Nanobody mutations against methylated-DNA--protein-cysteine methyltransferase

The target was methylated-DNA--protein-cysteine methyltransferase from Oscillospiraceae.

Target sequence: MEFHQKIYELVRRIPYGKVSSYGQLAVLAGRPGAARAVGHAMRVCRDPSIPCHRVVHQDGSTTASFDAIERHTQQRLLEAEGVLFSSDHKVIMSQFQWRPEIS

Starting nanobody, numbered sequentially along the chain: EVQLQASGGGLVQAGGSLRLSCAASGRTYRLYLTAWFRQAPGKEREFVTAINLSDGSTSYTDSVKGRFTISRDNAKNTVYLEMNSLKPEDTAVYYCATTIVAVSGYSDNEKLYLYWGQGTQVTVSS

In silico complex, binder last:
Amino acid sequence: MEFHQKIYELVRRIPYGKVSSYGQLAVLAGRPGAARAVGHAMRVCRDPSIPCHRVVHQDGSTTASFDAIERHTQQRLLEAEGVLFSSDHKVIMSQFQWRPEIS
Amino acid sequence: EVQLQASGGGLVQAGGSLRLSCAASGRTYRLYLTAWFRQAPGKEREFVTAINLSDGSTSYTDSVKGRFTISRDNAKNTVYLEMNSLKPEDTAVYYCATTIVAVSGYSDNEKLYLYWGQGTQVTVSS
């Protein structure tokens, strides 16, 4: 399985109301430190069935690709799923980061 | 950057049929899910039905199951709602809405829909 396809399958597994980060996806894909390669895979994705809005930066900040549509689009979509943001517009990662080995 | 045009509403007698259309224009290549919502006078807007534009899967609110059918024509960027066995309680303004996010199982959450049409009036007389 190619690296991009492995990333897309991992992103599909992120539950509703949870998020992952580029670094976390790199680790789960067996390539720790490959966060930039994960970012590239996300930018070139053309499959709308992949819940790309659930991928944020490690600090919980939103990504530029969604903000290019409209300011704060990713935050609005995540808030609709029940995800909480801090006053500086970052996901509360301690509560909402996906933990695949749990439940 | 996506505009939705809902059409096909009108006045029909109870037991009759109507077909609604929702035509999308603009940046349609990322659209994931299209839904119909309706709002009767004095009531909250409610979910009616949705269709996944990539795999064709559908969902329906219980009160319309067996009477309404949602379908798509991806070549025309249009979603249809075929409404049969219409009842006076189906009277409402019908809105189509669409989104770019994959929200399997949560299609009835109207906060997830980014783009909305202006609505089309359906009136069912007894």
């Amino acid at each position: 399985m190619e690296f991009h396809q492995k990333i897309y399958e991992l992103v599909r597994r992120i539950p509703y109301g949870k998020v992952s980060s580029y670094g976390q996806l790199a680790v789960l894909a067996g390539r720790p430190g490959a966060a930039r390669a994960v970012g590239h895979a996300m930018r070139v994705c053309r499959d709308p069935s992949i819940p790309c809005h659930r991928v944020v930066h490690q600090d919980g900040s939103t990504t530029a690709s969604f903000d290019a549509i409209e300011r704060h689009t990713q935050q609005r979509l995540l808030e609709a799923e029940g995800v909480l943001f801090s006053s500086d517009h970052k996901v509360i990662m301690s509560q909402f980061q996906w933990r695949p080995e749990i439940s | 950057e996506v505009q939705l045009q809902a059409s096909g509403g009108g006045l029909v007698q109870a037991g009759g049929s109507l077909r609604l259309s929702c035509a999308a224009s603009g940046r349609t290549y990322r659209l994931y899910l299209t839904a119909w919502f309706r709002q009767a006078p004095g009531k909250e807007r409610e979910f009616v039905t949705a269709i996944n534009l990539s795999d064709g899967s559908t969902s329906y609110t219980d009160s319309v199951k067996g009477r309404f059918t949602i379908s798509r024509d991806n070549a025309k960027n249009t979603v249809y709602l075929e409404m049969n066995s219409l009842k006076p309680e189906d009277t409402a303004v019908y809105y189509c809405a669409t989104t770019i996010v994959a929200v399997s199982g949560y299609s009835d959450n109207e906060k997830l829909y980014l783009y909305w049409g202006q609505g089309t009036q359906v009136t069912v007389s007894s």

Nothing here was measured; all structures and effects on binding are computed predictions.

Round 1 tried V103G in the binder's CDR3, where the valine grazed target R54 and E81. Predicted affinity decreased, and the starting design remained the parent sequence. The mutant could not be placed reliably, though glycine may have loosened the loop.

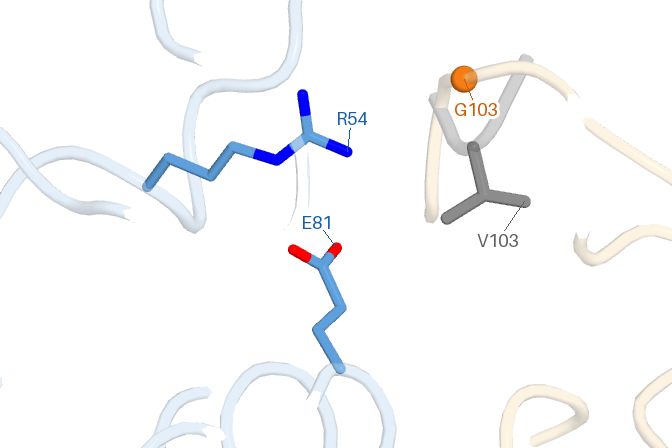
V103G beside target R54 and E81, with the old side chain gray, the new one orange and target residues blue. The close-ups each come from a single predicted structure, whose polar contacts are dashed; the text follows the consensus of the predictions, so the two can differ.

Round 2 made L31F+Y32A in CDR1. Binder L31 had brushed target P48, while Y32 lay against target P48 and S49. The pair was predicted to strengthen binding greatly and was carried forward. A32 still met P48, and F31 had no stable partner. Binder Y29 gained target I69 and binder I100 gained target F66 and L77, while binder A102 lost target S49, P51 and a hydrogen bond to R54. The loops may have settled onto more hydrophobic surface, but neither mutation could be credited alone.

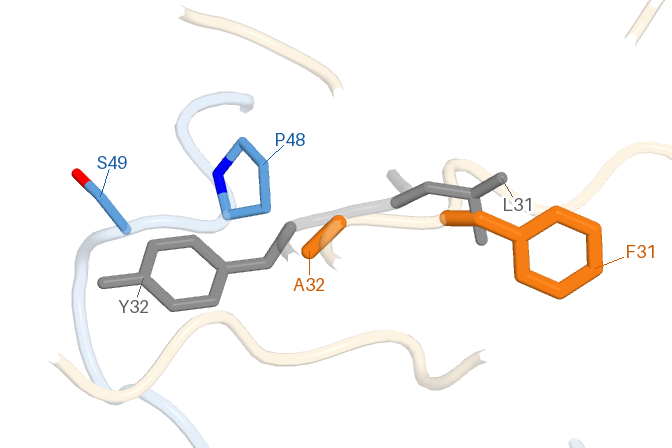
L31F+Y32A with target P48 and S49.

Round 3 combined Y29S+A32Y+V103G. Binder Y29 had rested on target I69 and hydrogen-bonded to its backbone, while A32 and V103 met target P48 and Y16, respectively. The mutant was predicted to bind much more weakly and was dropped. Its placement was too uncertain for contacts to explain why.

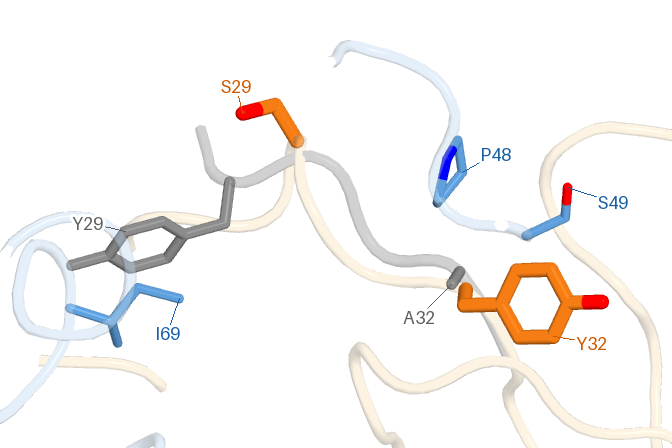
Y29S+A32Y with target P48, S49 and I69.

Round 4 tested A102P, at an alanine whose backbone hydrogen-bonded to that of target P48. Predicted affinity fell sharply, so alanine stayed. Proline lay along target P48, S49, I50 and P51, but it has no amide hydrogen to donate. The missing bond may have mattered, as may binder I100 leaving target L77.

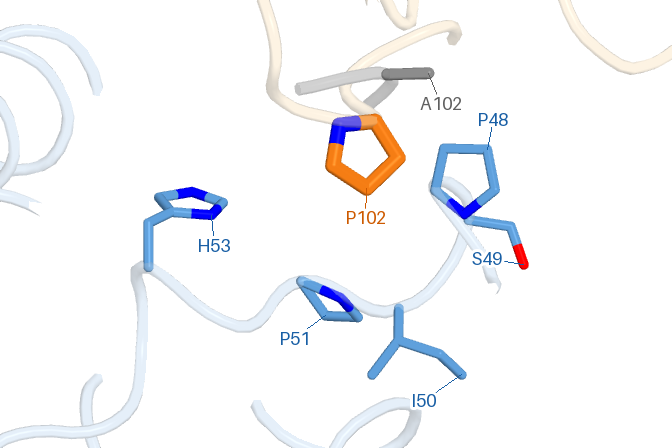
A102P with target P48, S49, I50, P51 and H53.

Round 5 made S104G, at a serine with no lasting target contact. Predicted affinity was essentially unchanged, and the parent sequence stood. Glycine made no contact either, suggesting that this side chain mattered little.

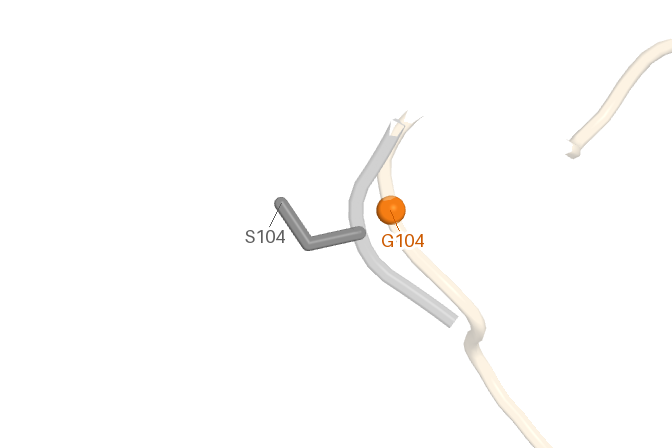
S104G, with no target residue near enough to draw.

Round 6 tried N109V. The asparagine had hydrogen-bonded to target Y16 and the backbone of target A80. The mutation was expected to hurt badly and was discarded. Valine only grazed those residues, and binder I100 lost target F66. The likely cost was a side chain unable to form either bond.

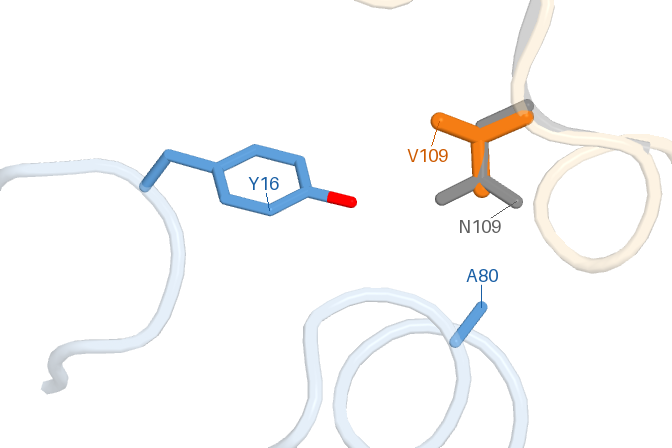
N109V with target Y16 and A80.

Round 7 combined R27K+Y106N+L114I. Binder R27 had skimmed target A68 and I69, Y106 leaned on target Y16, and L114 on target L77. The set was predicted to weaken binding greatly and was not kept. K27 had no stable contact, N106 hydrogen-bonded to Y16, and I114 kept L77 while adding packing and a backbone hydrogen bond with target R76. Binder V103 also left Y16, so reduced nonpolar cover of that ring was one possible cause.

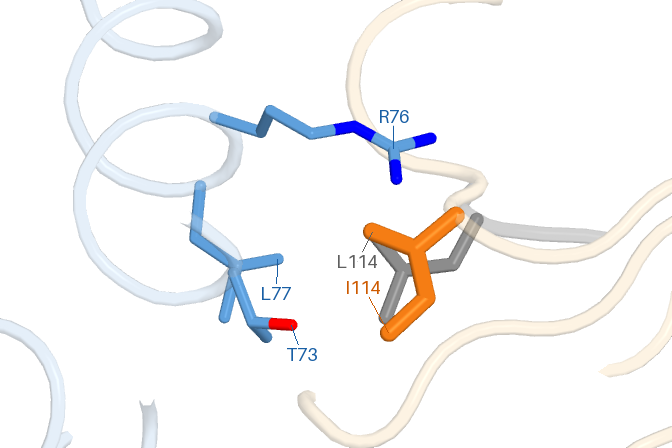
L114I with target T73, R76 and L77.

Round 8 tested N109G, again replacing the hydrogen-bond partner of target Y16 and A80. Predicted affinity decreased steeply, and asparagine was retained. Glycine held neither residue, and binder L112 slipped off A80. As with valine, the lost hydrogen bonds seemed responsible.

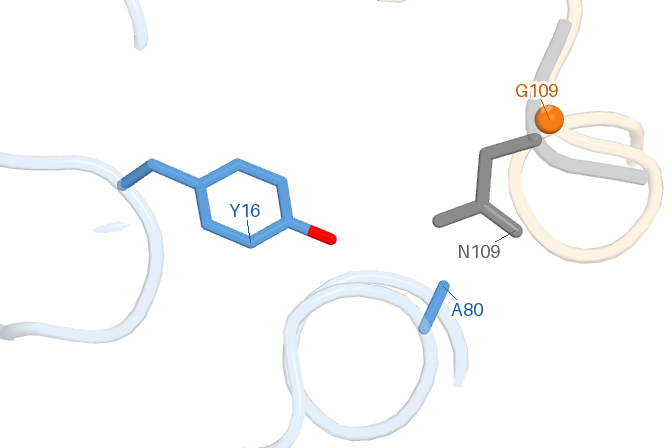
N109G with target Y16 and A80.

Round 9 made A102P+S104G+Y115W. Binder A102 had its backbone bond to target P48, S104 had no partner, and Y115 lightly touched target I69 and E70. This mutant was predicted to bind more tightly and became the parent sequence. P102 lay against target S49, I50 and P51, G104 stayed free, and W115 rested on I69. The larger ring may have covered that hydrophobic side chain better. However, Y115W was never tried alone, and the other two mutations may have behaved differently together than apart.

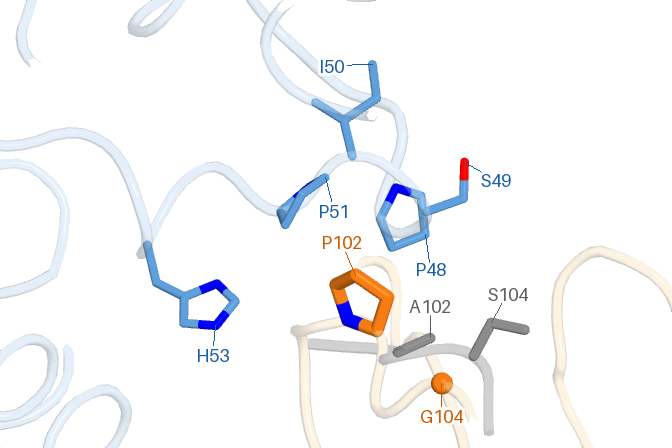
A102P+S104G with target P48, S49, I50, P51 and H53.

Round 10 tried A32Y+N52D+P102A. Binder A32 had met target P48, N52 in CDR2 had no stable contact, and P102 covered target S49 to P51. The combination was expected to hurt and was set aside. Y32 reached P48 and S49, D52 found no partner, and A102 kept S49 and P51 but not I50. Losing I50 or restoring bulk at binder position 32 could have contributed.

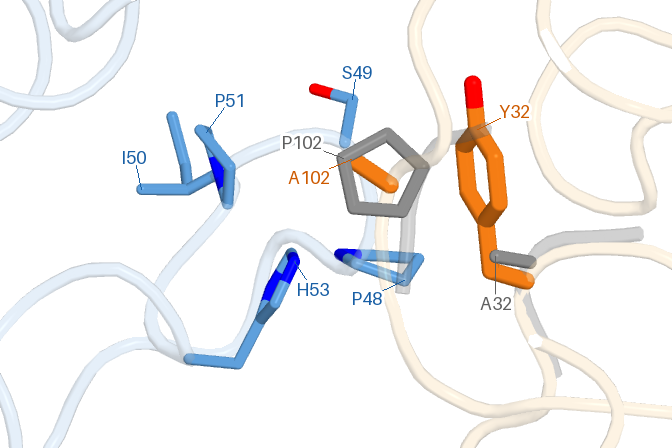
A32Y+P102A with target P48, S49, I50, P51 and H53.

Round 11 combined Y29S+A32Y+V103A. Binder Y29 had sat on target I69 and A32 on target P48, while V103 by now lacked a steady partner. Predicted affinity decreased, leaving the parent sequence in place. S29 lost I69, Y32 added target S49, and A103 grazed target Y16. Binder R30 also lost target R46, and binder P102 lost target I50. Poorer seating of CDR1 was plausible, though no single mutation could be blamed.

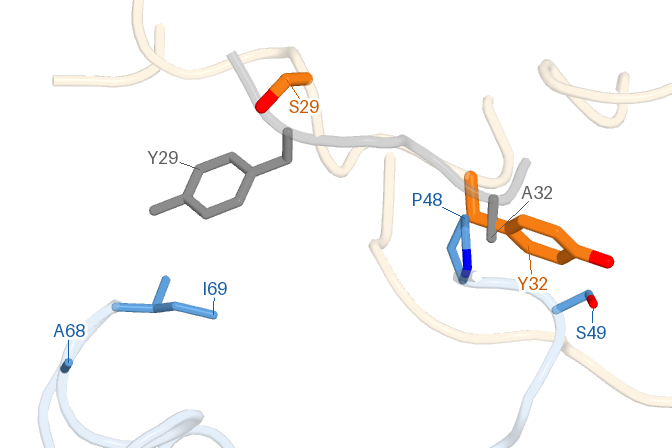
Y29S+A32Y with target P48, S49, A68 and I69.

Round 12 tested Y29H alone, at the tyrosine lying against target I69. It was predicted to weaken binding substantially and was rejected. Histidine made no lasting contact, and binder R30 again lost target R46. The smaller, more polar ring probably suited isoleucine less well.

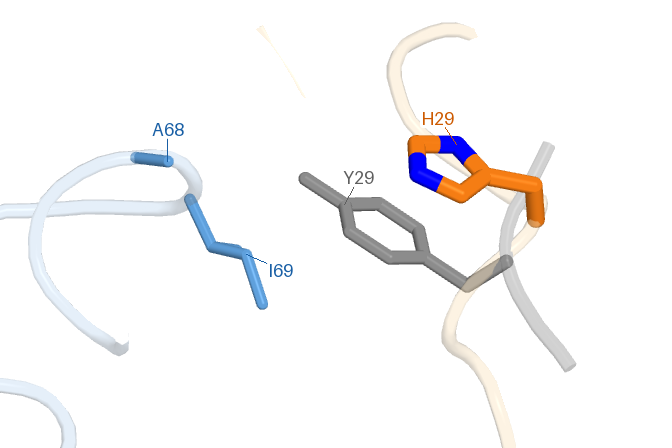
Y29H with target A68 and I69.

Round 13 made F31M, where phenylalanine only brushed target P48. The mutant was predicted to bind far more weakly, so F31 stayed. Methionine brushed P48 too, but binder Y29, R30 and P102 lost target I69, R46 and I50, respectively. This suggested that the aromatic ring helped position other binder residues.

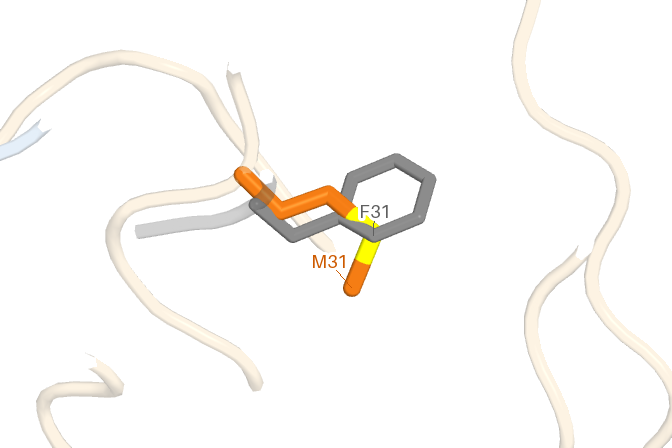
F31M, with no target residue within drawing range.

Round 14 tried S107V, at a CDR3 serine without a stable target contact. It was expected to help and joined the parent sequence. Valine had no target partner either, but binder V101 gained target F66. The branched side chain may have favored a better-fitting loop shape.

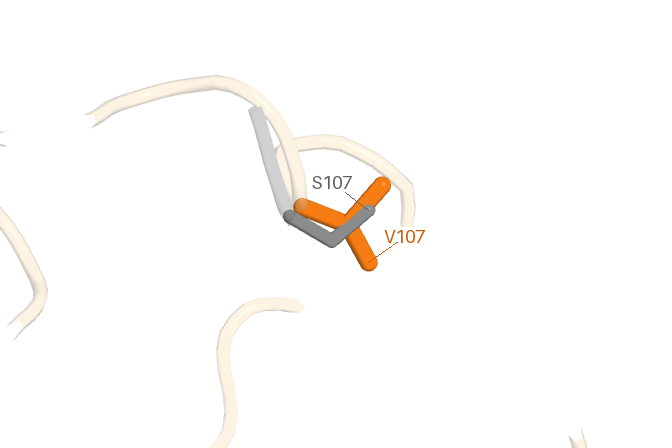
S107V, with no target residue close enough to show.

Round 15 tested G105K, at a glycine that did not engage the target. Predicted binding stayed about the same, and the mutation was not adopted. Lysine also stayed clear of the target, perhaps facing solvent.

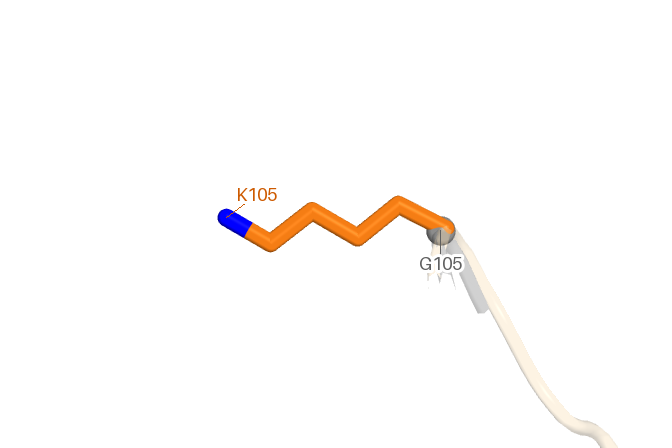
G105K, with no target residue near enough to appear.

Round 16 made V101K. The valine had nestled against target H53, F66 and L77. Predicted affinity dropped heavily, and valine was kept. Lysine retained H53 and F66 but lost L77, while binder L114 left target T73 and binder Y113 lost a backbone hydrogen bond to target R76. A charge was probably ill suited to this largely hydrophobic patch.

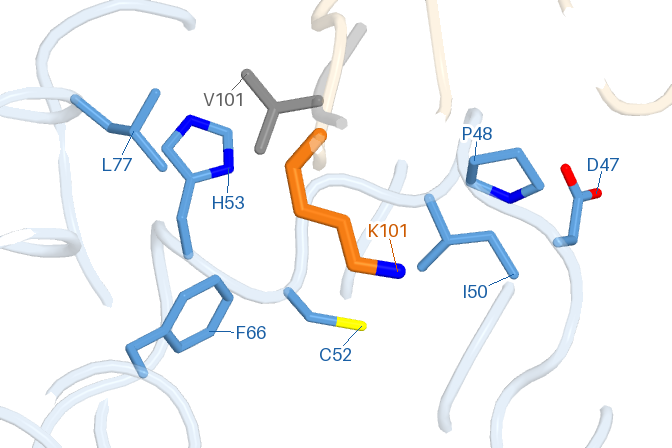
V101K with target D47, P48, I50, C52, H53, F66 and L77.

Round 17 tried L33D, at a CDR1 leucine with no persistent target contact. Predicted affinity increased, and the mutation was carried forward. Aspartate made no direct contact, although binder I100 gained target I69 and binder Y113 lost its bond to target R76. These shifts did not clearly explain the gain.

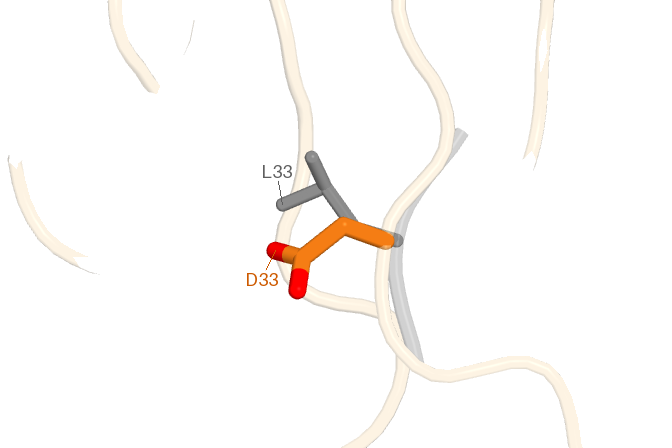
L33D, with no target residue close enough to draw.

Round 18 tested N109R, at the asparagine still hydrogen-bonded to target Y16 and A80. It was expected to hurt severely and was discarded. Arginine formed no stable contact, and binder I100 lost target I69. Although arginine can donate hydrogen bonds, it was probably too long to reproduce those of asparagine.

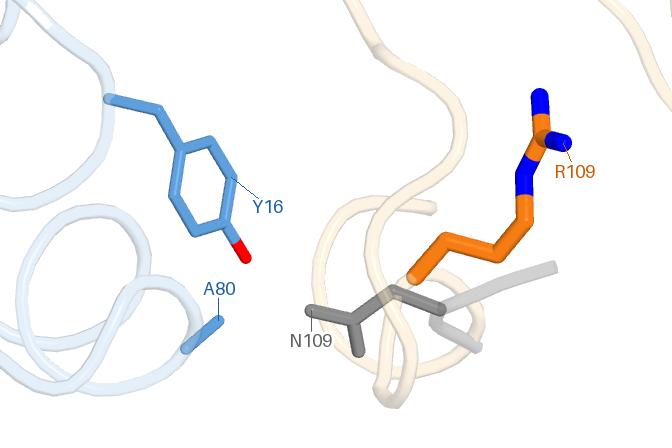
N109R with target Y16 and A80.

The best design came from round 17 and carried L31F+Y32A+L33D+A102P+S104G+S107V+Y115W. It was predicted to bind much more tightly than the starting nanobody, with a confidently modelled interface.

Final sequence: EVQLQASGGGLVQAGGSLRLSCAASGRTYRFADTAWFRQAPGKEREFVTAINLSDGSTSYTDSVKGRFTISRDNAKNTVYLEMNSLKPEDTAVYYCATTIVPVGGYVDNEKLYLWWGQGTQVTVSS

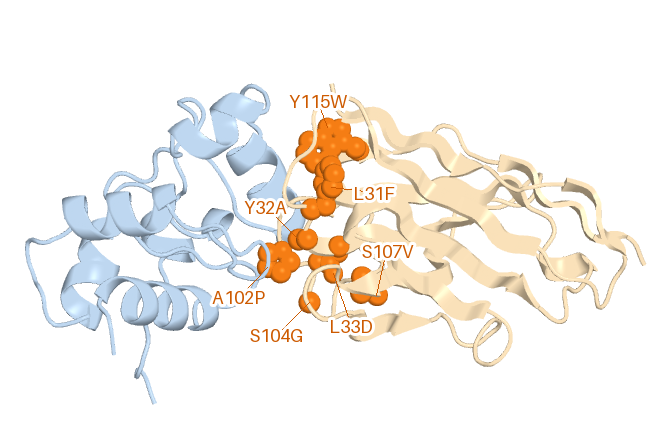
The final complex, with the target pale blue, the binder pale orange and side chains that differ from the start as orange spheres.

Overall, the predictions favored hydrophobic cover of target F66, I69 and L77, supplied by aliphatic binder I100, V101 and L114 and aromatic Y29 and W115. Around target Y16 and A80, they favored asparagine at binder position 109 for its hydrogen bonds, flanked by Y106, K111 and L112. The target loop from R46 to P51 was met by binder R30, a small A32 and P102, though that proline was favored only in combination. Binder F31, D33 and V107 appeared to help indirectly. The changes to avoid, by these predictions, were replacing binder N109, putting lysine at 101, and giving up the tyrosine at 29 or the phenylalanine at 31.